User: The target is a JAB domain-containing protein from Bacteroidota.

Target sequence: MKLRNEEIGLFLEISDDLLRTIRESGLLHYPKEFGGILIGNYSTDKKIVNVIDTLLPTSYKSSKFSFERGSEGLKEQLETLFNGAPSLIYVGEWHTHPDAQPLPSGTDIMGLTGIAKHRDVNITSPILLIVGLTPASMELGFYVYFKDKIYRYETY

Starting minibinder: MSLLDIADKIAAKKKSPSSLDELIDLAKKLLDESSDGLSPEEREREFQLLVQLVYIIFFSKFFN

This is the structural model for those sequences.
Amino acid sequence: MKLRNEEIGLFLEISDDLLRTIRESGLLHYPKEFGGILIGNYSTDKKIVNVIDTLLPTSYKSSKFSFERGSEGLKEQLETLFNGAPSLIYVGEWHTHPDAQPLPSGTDIMGLTGIAKHRDVNITSPILLIVGLTPASMELGFYVYFKDKIYRYETY
Amino acid sequence: MSLLDIADKIAAKKKSPSSLDELIDLAKKLLDESSDGLSPEEREREFQLLVQLVYIIFFSKFFN
Repeated sequence: MKLRNEEIGLFLEISDDLLRTIRESGLLHYPKEFGGILIGNYSTDKKIVNVIDTLLPTSYKSSKFSFERGSEGLKEQLETLFNGAPSLIYVGEWHTHPDAQPLPSGTDIMGLTGIAKHRDVNITSPILLIVGLTPASMELGFYVYFKDKIYRYETY
Repeated sequence: MSLLDIADKIAAKKKSPSSLDELIDLAKKLLDESSDGLSPEEREREFQLLVQLVYIIFFSKFFN
């Protein structure tokens, strides 16, 4: 699957196999929210994010309307992936909205807009994937905070 | 001091309300104090990993 936001010139790529894994992981927790972190890489110019894998939390709290994760075990796994060949890095977060549209909540927006403007141009803002999930369907919303605004990637 | 040790210090600071920018600034300070002998390229690579560790801590919603 390939997506873009034309206004800001950013692109996102994610495999159908990974989307299937995300759907299956979310369904195991349905009708509660569930999620994890996204792993991948960027193009040299940072305009393309390649979403390659997910890591799932071992510590979390969830309900039909909320999801909170810990960082336990994730730091060590991320260090391992970073030092691998090829190197893979943290590129974002995902979680499900059971029986709801793939739209960010107020809490999701606060989390994403908590990213301050970085003084270092090599620091890239993470993406947020919201998965609108039922047993029969999966709808996707990919978001990024860029230049003080939240933008959505669209299929093209 | 390892990058994981730096990340643990940042996680301890998260007990207080902190912006991502404050956590990144703390990460830069701690890396500079522990990066003696690193080339500029090595330091930049270590900083890239450290920023990722800060991100996963910042988006954590559990107390450490």

All structures and binding changes here are computed predictions rather than measurements.

What do the binder substitutions I56E and K61L do? I56 sits against target I37, L74, K75, L78 and Y90, binder K61 touches target E68, and both backbones hydrogen-bond to target R69.

Reply: The pair is expected to hurt, so the start remains the working design. The binder cannot be placed reliably, plausibly because a charge lands among nonpolar side chains.

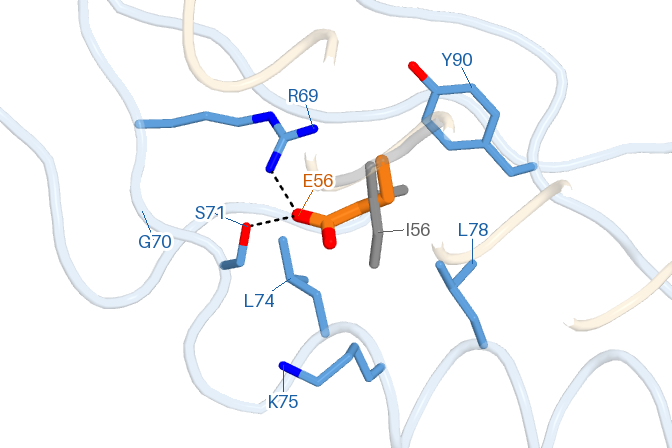
I56E near target R69, L74, L78 and Y90, with the old side chain gray, the new one orange and target residues blue. These views use one predicted model apiece and draw its polar contacts as dashes; only those that persist from model to model count as bonds in the text.

User: What about L20M and L49W? L20, in helix 2, touches target I115 and H118; L49, in helix 3, meets target E79 and F82.

Reply: Predicted binding is about the same, and neither is kept. The pose shifts, with M20 retaining target I115 and W49 adding L78, suggesting room for a larger hydrophobic group.

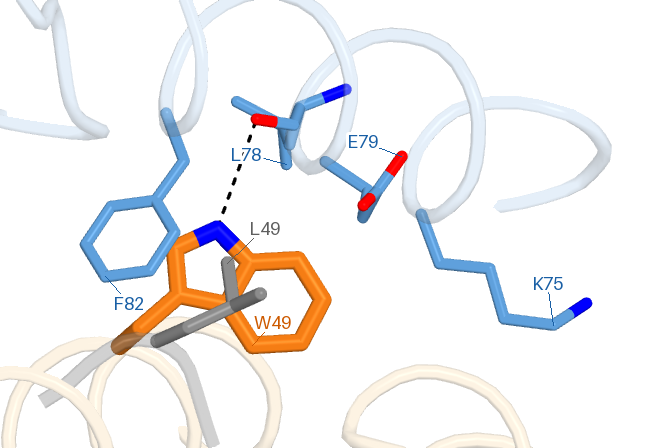
L49W beside target L78, E79 and F82.

User: And A7D with D21Q? A7, in helix 1, grazes target K75, while D21, in helix 2, skims target K117 and R119.

Reply: This design ranks lower and is set aside. D7 forms a salt bridge with target K75 and Q21 hydrogen-bonds to the target R119 backbone, but binder K61 loses its backbone bond to target R69. Losses elsewhere may outweigh the local gains.

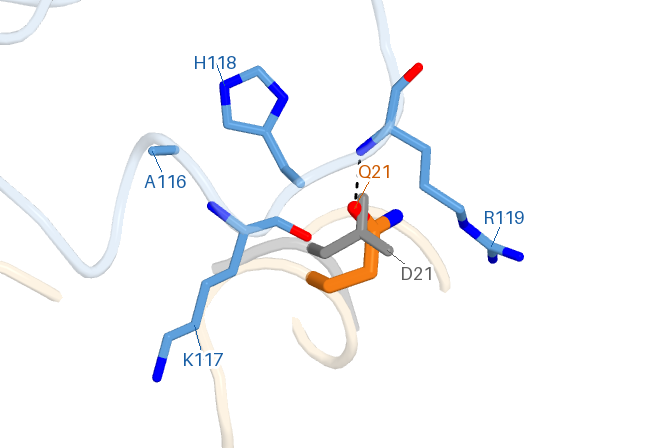
D21Q beside target K117, H118 and R119.

User: What happens with Y55V and F58Y in helix 3? Y55 lies against target Y90, I123 and P126, and F58 against G114.

Reply: The prediction is essentially level, so the working design stands. In a shifted pose, V55 meets target Y90, I115 and V121, while Y58 has no lasting contact. A smaller nonpolar residue seems tolerable at 55.

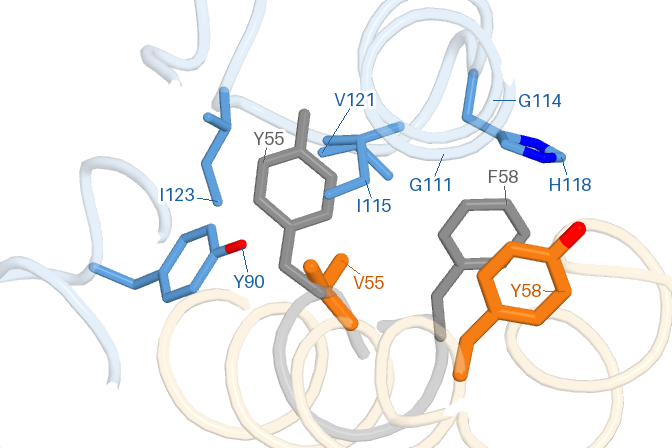
Y55V and F58Y near target Y90, G114, I115 and V121.

User: How about Q48D and L53M in the same helix? Q48 touches target F82, and L53 touches target K75 and L78.

Reply: Together they are predicted to improve binding, and both enter the working design. D48 only brushes target N122, and M53 keeps K75. Binder L4, A7 and L49 gain contacts with target E76, K75 and L78 respectively, although binder K61 loses its hold on E68 and R69. Closer seating against the target helix may explain the gain, but neither substitution can be credited alone.

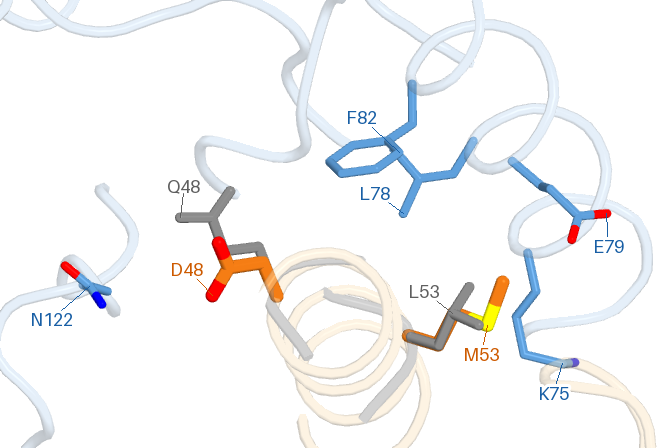
L53M and Q48D near target K75, L78, F82 and N122.

User: What do L4W and F63R do? L4, in helix 1, contacts target K75, E76 and E79; F63, in the tail, contacts target H95, D108 and L128.

Reply: They are predicted to impair binding and are dropped. W4 keeps the same neighbours, now hydrogen-bonding to target E79, while R63 merely grazes target S71. Lost tail packing could contribute.

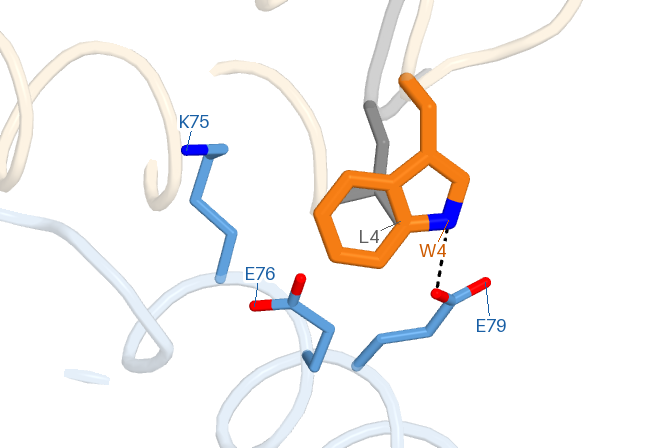
L4W beside target K75, E76 and E79.

User: And L20E with F59L? L20 rests on target I115, and F59, at the end of helix 3, on target E93 and P126.

Reply: This design comes out far behind in the prediction and is discarded. No dependable pose emerges. A charge beside nonpolar target I115 may be costly, though the effect of F59L cannot be separated out.

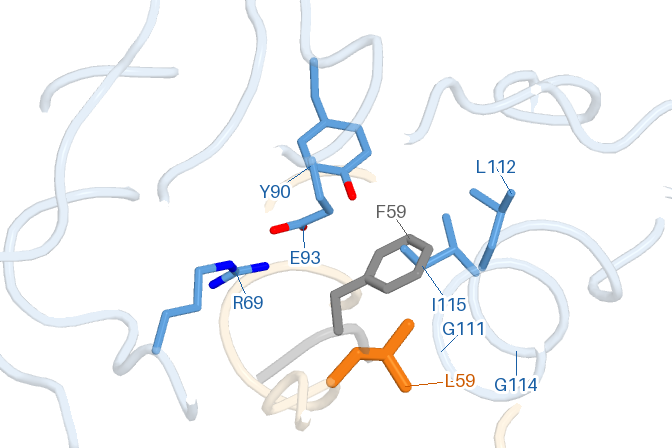
F59L near target E93, G111 and I115.

User: What about I56V and S60D? I56 nestles among target I37, S71, L74, K75, L78 and Y90. S60, just past helix 3, touches target G70.

Reply: These are expected to hurt, so neither stays. V56 keeps the backbone bond to target R69 but no longer reaches I37 or K75, and D60 still touches G70. Valine probably underfills the pocket.

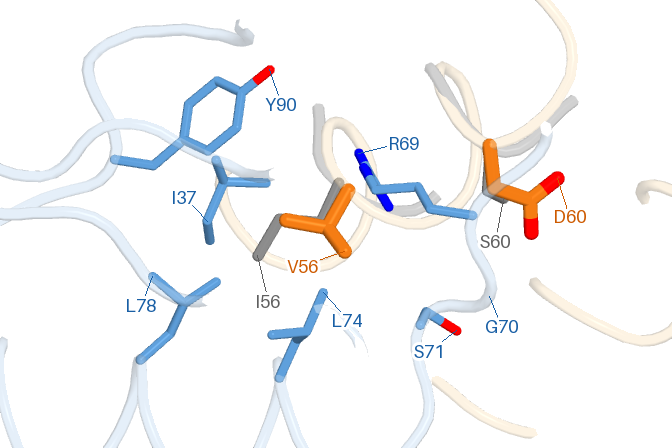
I56V and S60D near target I37, G70, L74 and Y90.

User: How do R45Q and Y55A fare? R45, in helix 3, lies against target F82 and hydrogen-bonds to its backbone and to N83. Y55 contacts target Y90, I123 and P126 and bonds to the T124 backbone.

Reply: They are predicted to diminish binding sharply and are rejected. Q45 still touches target F82 but makes neither hydrogen bond, and A55 hardly reaches the target. Alanine may be too small where valine sufficed, and the missing bonds may add to the cost.

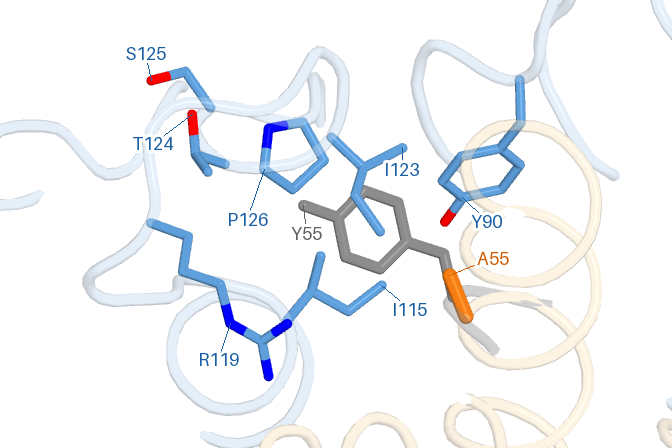
Y55A near target Y90, I123, T124 and P126.

User: What of I56F with N64V? I56 occupies the pocket by target L74 and Y90, and the terminal N64 touches target E68.

Reply: The design ranks far lower and is not kept. Its placement is uncertain, so I can only infer that the ring is too bulky for the pocket.

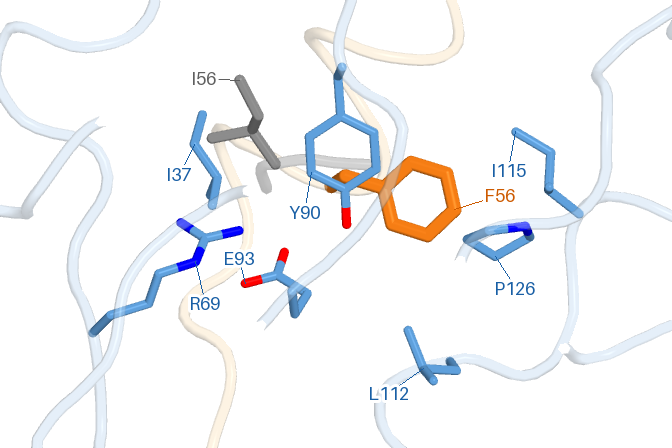
I56F near target I37, R69 and Y90.

User: And S16D with F59M? S16, in a loop, has no persistent target contact, while F59 touches target E93 and P126.

Reply: This pair is predicted to boost binding and joins the working design. D16 also lacks a stable contact, while M59 meets target E93, G111 and I115. Flexible methionine may fit this surface better than a rigid ring, though D16 could act indirectly.

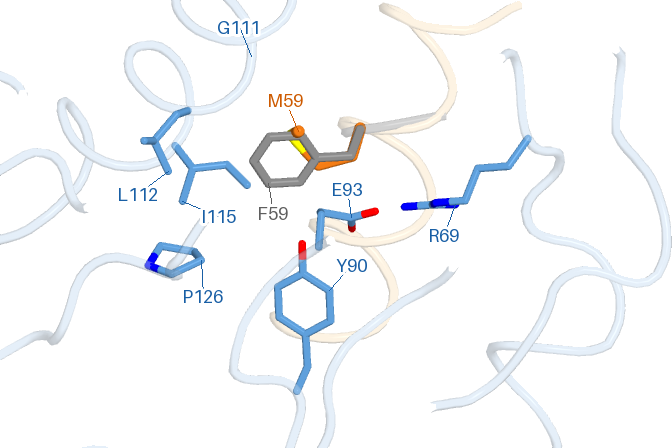
F59M near target E93, G111, I115 and P126.

User: What about I24M in helix 2 and I57V in helix 3? I24 currently has no consistent target partner, and I57 touches target K75.

Reply: They come out behind in the prediction, leaving the working design unchanged. M24 reaches target H118, but V57 only skims S71 and K75. Shortening residue 57 may remove useful packing against the lysine's carbon chain.

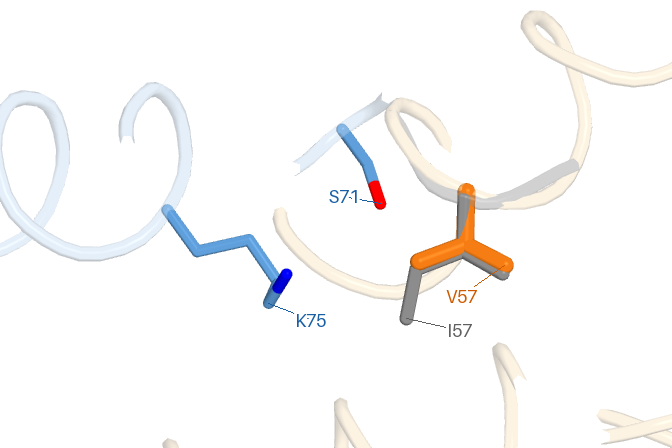
I57V beside target S71 and K75.

User: What follows from F58K and N64F? F58 covers target G114 and I115, and N64 now just brushes target E68.

Reply: The pair is predicted to impair binding and is left out. F64 reaches target F65, S66 and T107, with a backbone bond to D108, while K58 makes no lasting contact. The tail's gains may not offset the loss of a nonpolar side chain at 58.

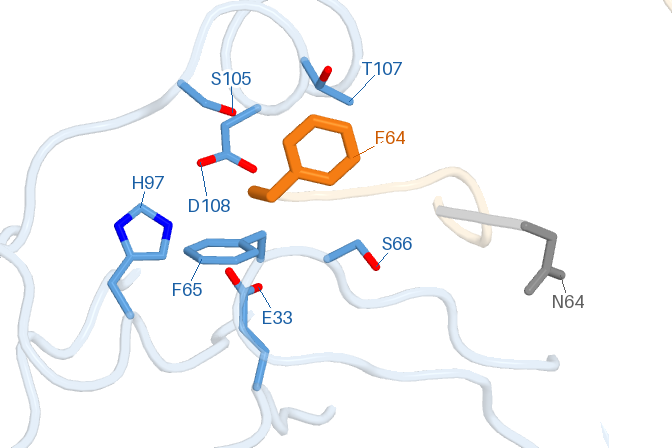
N64F near target F65, S66, T107 and D108, with the old binder laid onto the new pose.

User: How about Q52L and I56L? Q52, in helix 3, touches target L78, I89 and Y90 and hydrogen-bonds to the Y90 backbone. I56 fills its pocket, with its backbone bonded to target R69.

Reply: These are expected to hurt greatly, and both are dropped. The pose shifts and both hydrogen bonds vanish, leaving L52 against target Y90 and I123, and L56 against only L74 and Y90. Leucine lacks glutamine's amide and branches differently from isoleucine, and either difference could matter.

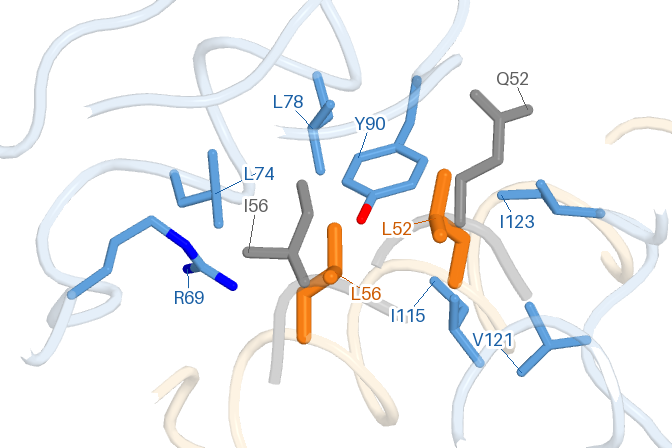
I56L and Q52L near target R69, L74, Y90 and I123.

User: And Q52T with F63M? Q52 has that bond to target Y90, while F63 now lightly touches target F67, E68 and D108.

Reply: This design ranks far lower and is set aside. M63 finds target E93 and H95, while T52 touches Y90 without the hydrogen bond. Threonine is polar but probably too short, again suggesting that glutamine's bond matters.

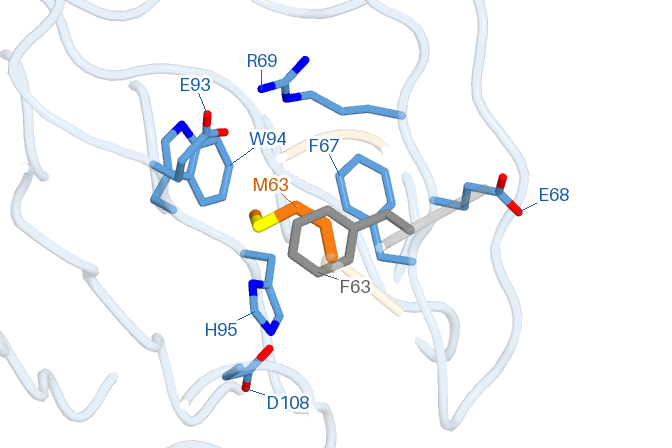
F63M near target E68, E93, H95 and D108.

User: What do D21A and S60K do? D21 contacts and hydrogen-bonds to target H118, and S60 sits against target G70.

Reply: They are predicted to diminish binding, so neither is retained. A21 loses the bond, and K60 lies against target R69 instead of G70. The missing bond or the neighbouring positive charges could be responsible.

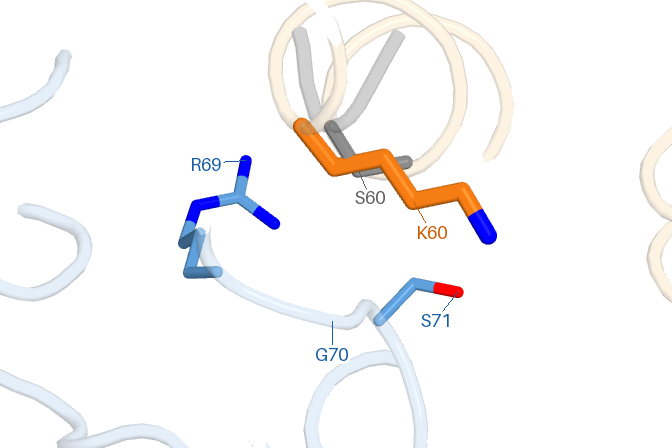
S60K beside target R69, G70 and S71.

User: What about L49A with I56F? L49 spans target L78, E79 and F82, and I56 sits among target I37, S71, L74, L78 and Y90.

Reply: The pair comes out far behind in the prediction and is discarded, with no trustworthy pose. Both designs containing F56 behave this way, which is consistent with crowding, and alanine probably also gives up packing at 49.

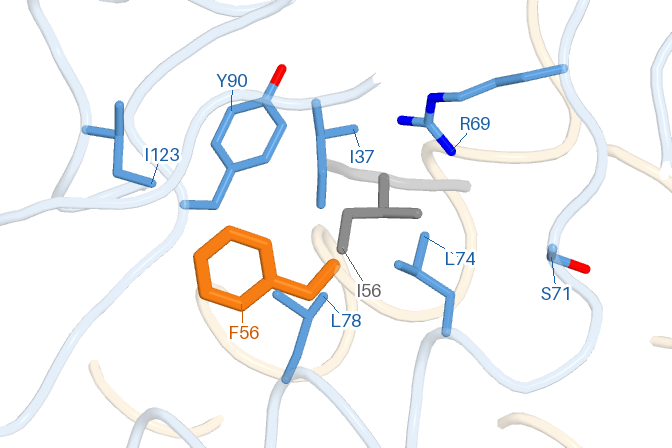
I56F near target I37, L74, L78 and Y90.

User: And L31F with F62E? L31, in helix 2, has no regular target contact; F62, in the tail, touches target M110 and G111.

Reply: These are expected to help, and the working design takes both. F31 has no stable target partner, and E62 only grazes target S71. However, binder S60 gains S71, and binder K61 recovers its contact with target E68 and backbone bond to R69. The tail may settle more favorably, while F31 could affect the binder's own packing.

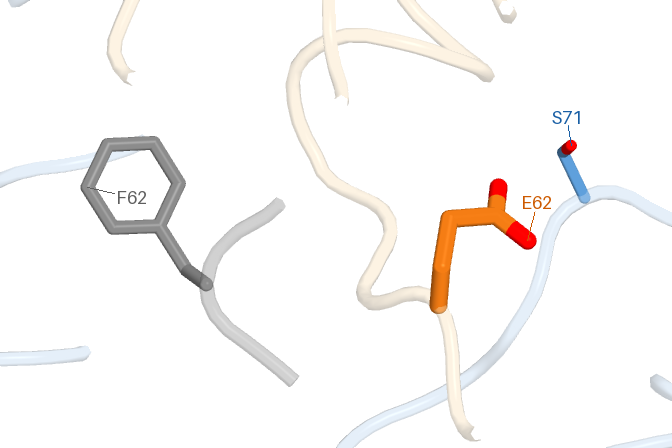
F62E near target S71, with the old binder laid onto the new pose.

User: How do M53Y and F63E fare? M53 touches target K75 and E79, and F63 now rests against target S59, Y60, K61, E68 and R69.

Reply: The design ranks lower and is not adopted. Y53 contacts target K75 and L78. E63 forms a salt bridge with target K61 but sits near the negative E68. Repulsion and lost aromatic packing may outweigh that bridge, and Y53 may share the blame.

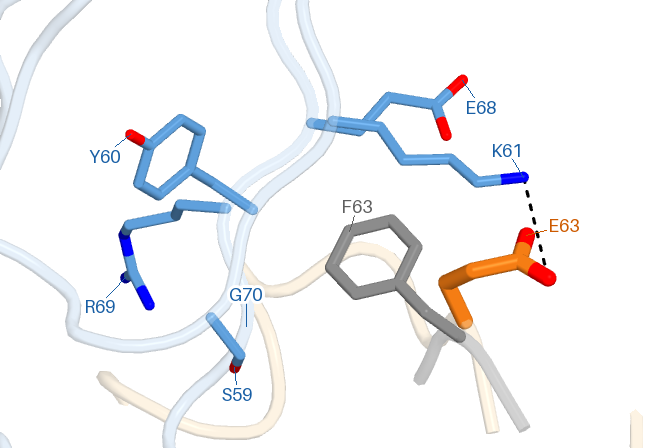
F63E near target Y60, K61, E68 and R69.

User: Which design is best overall?

Reply: The working design carrying S16D, L31F, Q48D, L53M, F59M and F62E. It comes out far ahead of the start in the prediction, with a confidently modelled interface.

Its sequence: MSLLDIADKIAAKKKDPSSLDELIDLAKKLFDESSDGLSPEEREREFDLLVQMVYIIFMSKEFN

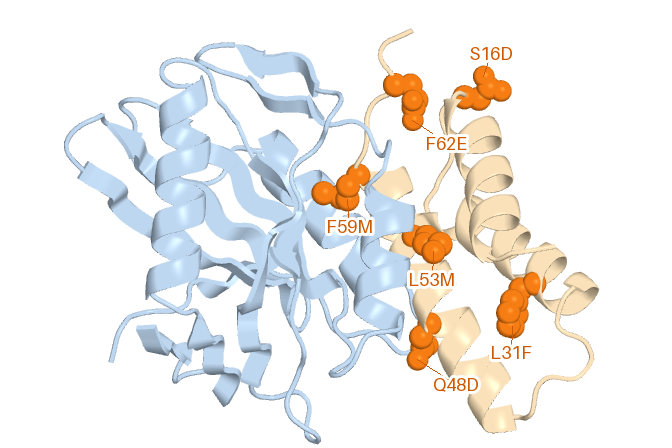
The final complex, with the target pale blue, the binder pale orange and side chains that differ from the start as orange spheres.

User: What does this target want from a binder?

Reply: Because substitutions come in pairs, single-position preferences are inferences. The predictions favor an interface carried by helix 3, with isoleucine at 56 fitting among target I37, L74, L78 and Y90, and glutamine at 52 bonding to the Y90 backbone. Around these, they favor arginine at 45 for bonds to target F82 and N83, hydrophobic side chains larger than alanine at 49 and 55, isoleucine at 57, an aromatic residue at 58, and methionine at 53 and 59.

Beyond that helix, they favor a nonpolar residue at 20 against target I115, aspartate at 21 near H118, and a tail with serine at 60, phenylalanine at 63 and a backbone free to pair with target R69. They disfavor resizing or reshaping residue 56, removing the amide at 52, and placing charges at 20, 56, 58, 60 or 63. The acidic residues in the favored substitutions, at 16, 48 and 62, all sit where target contact is slight or absent.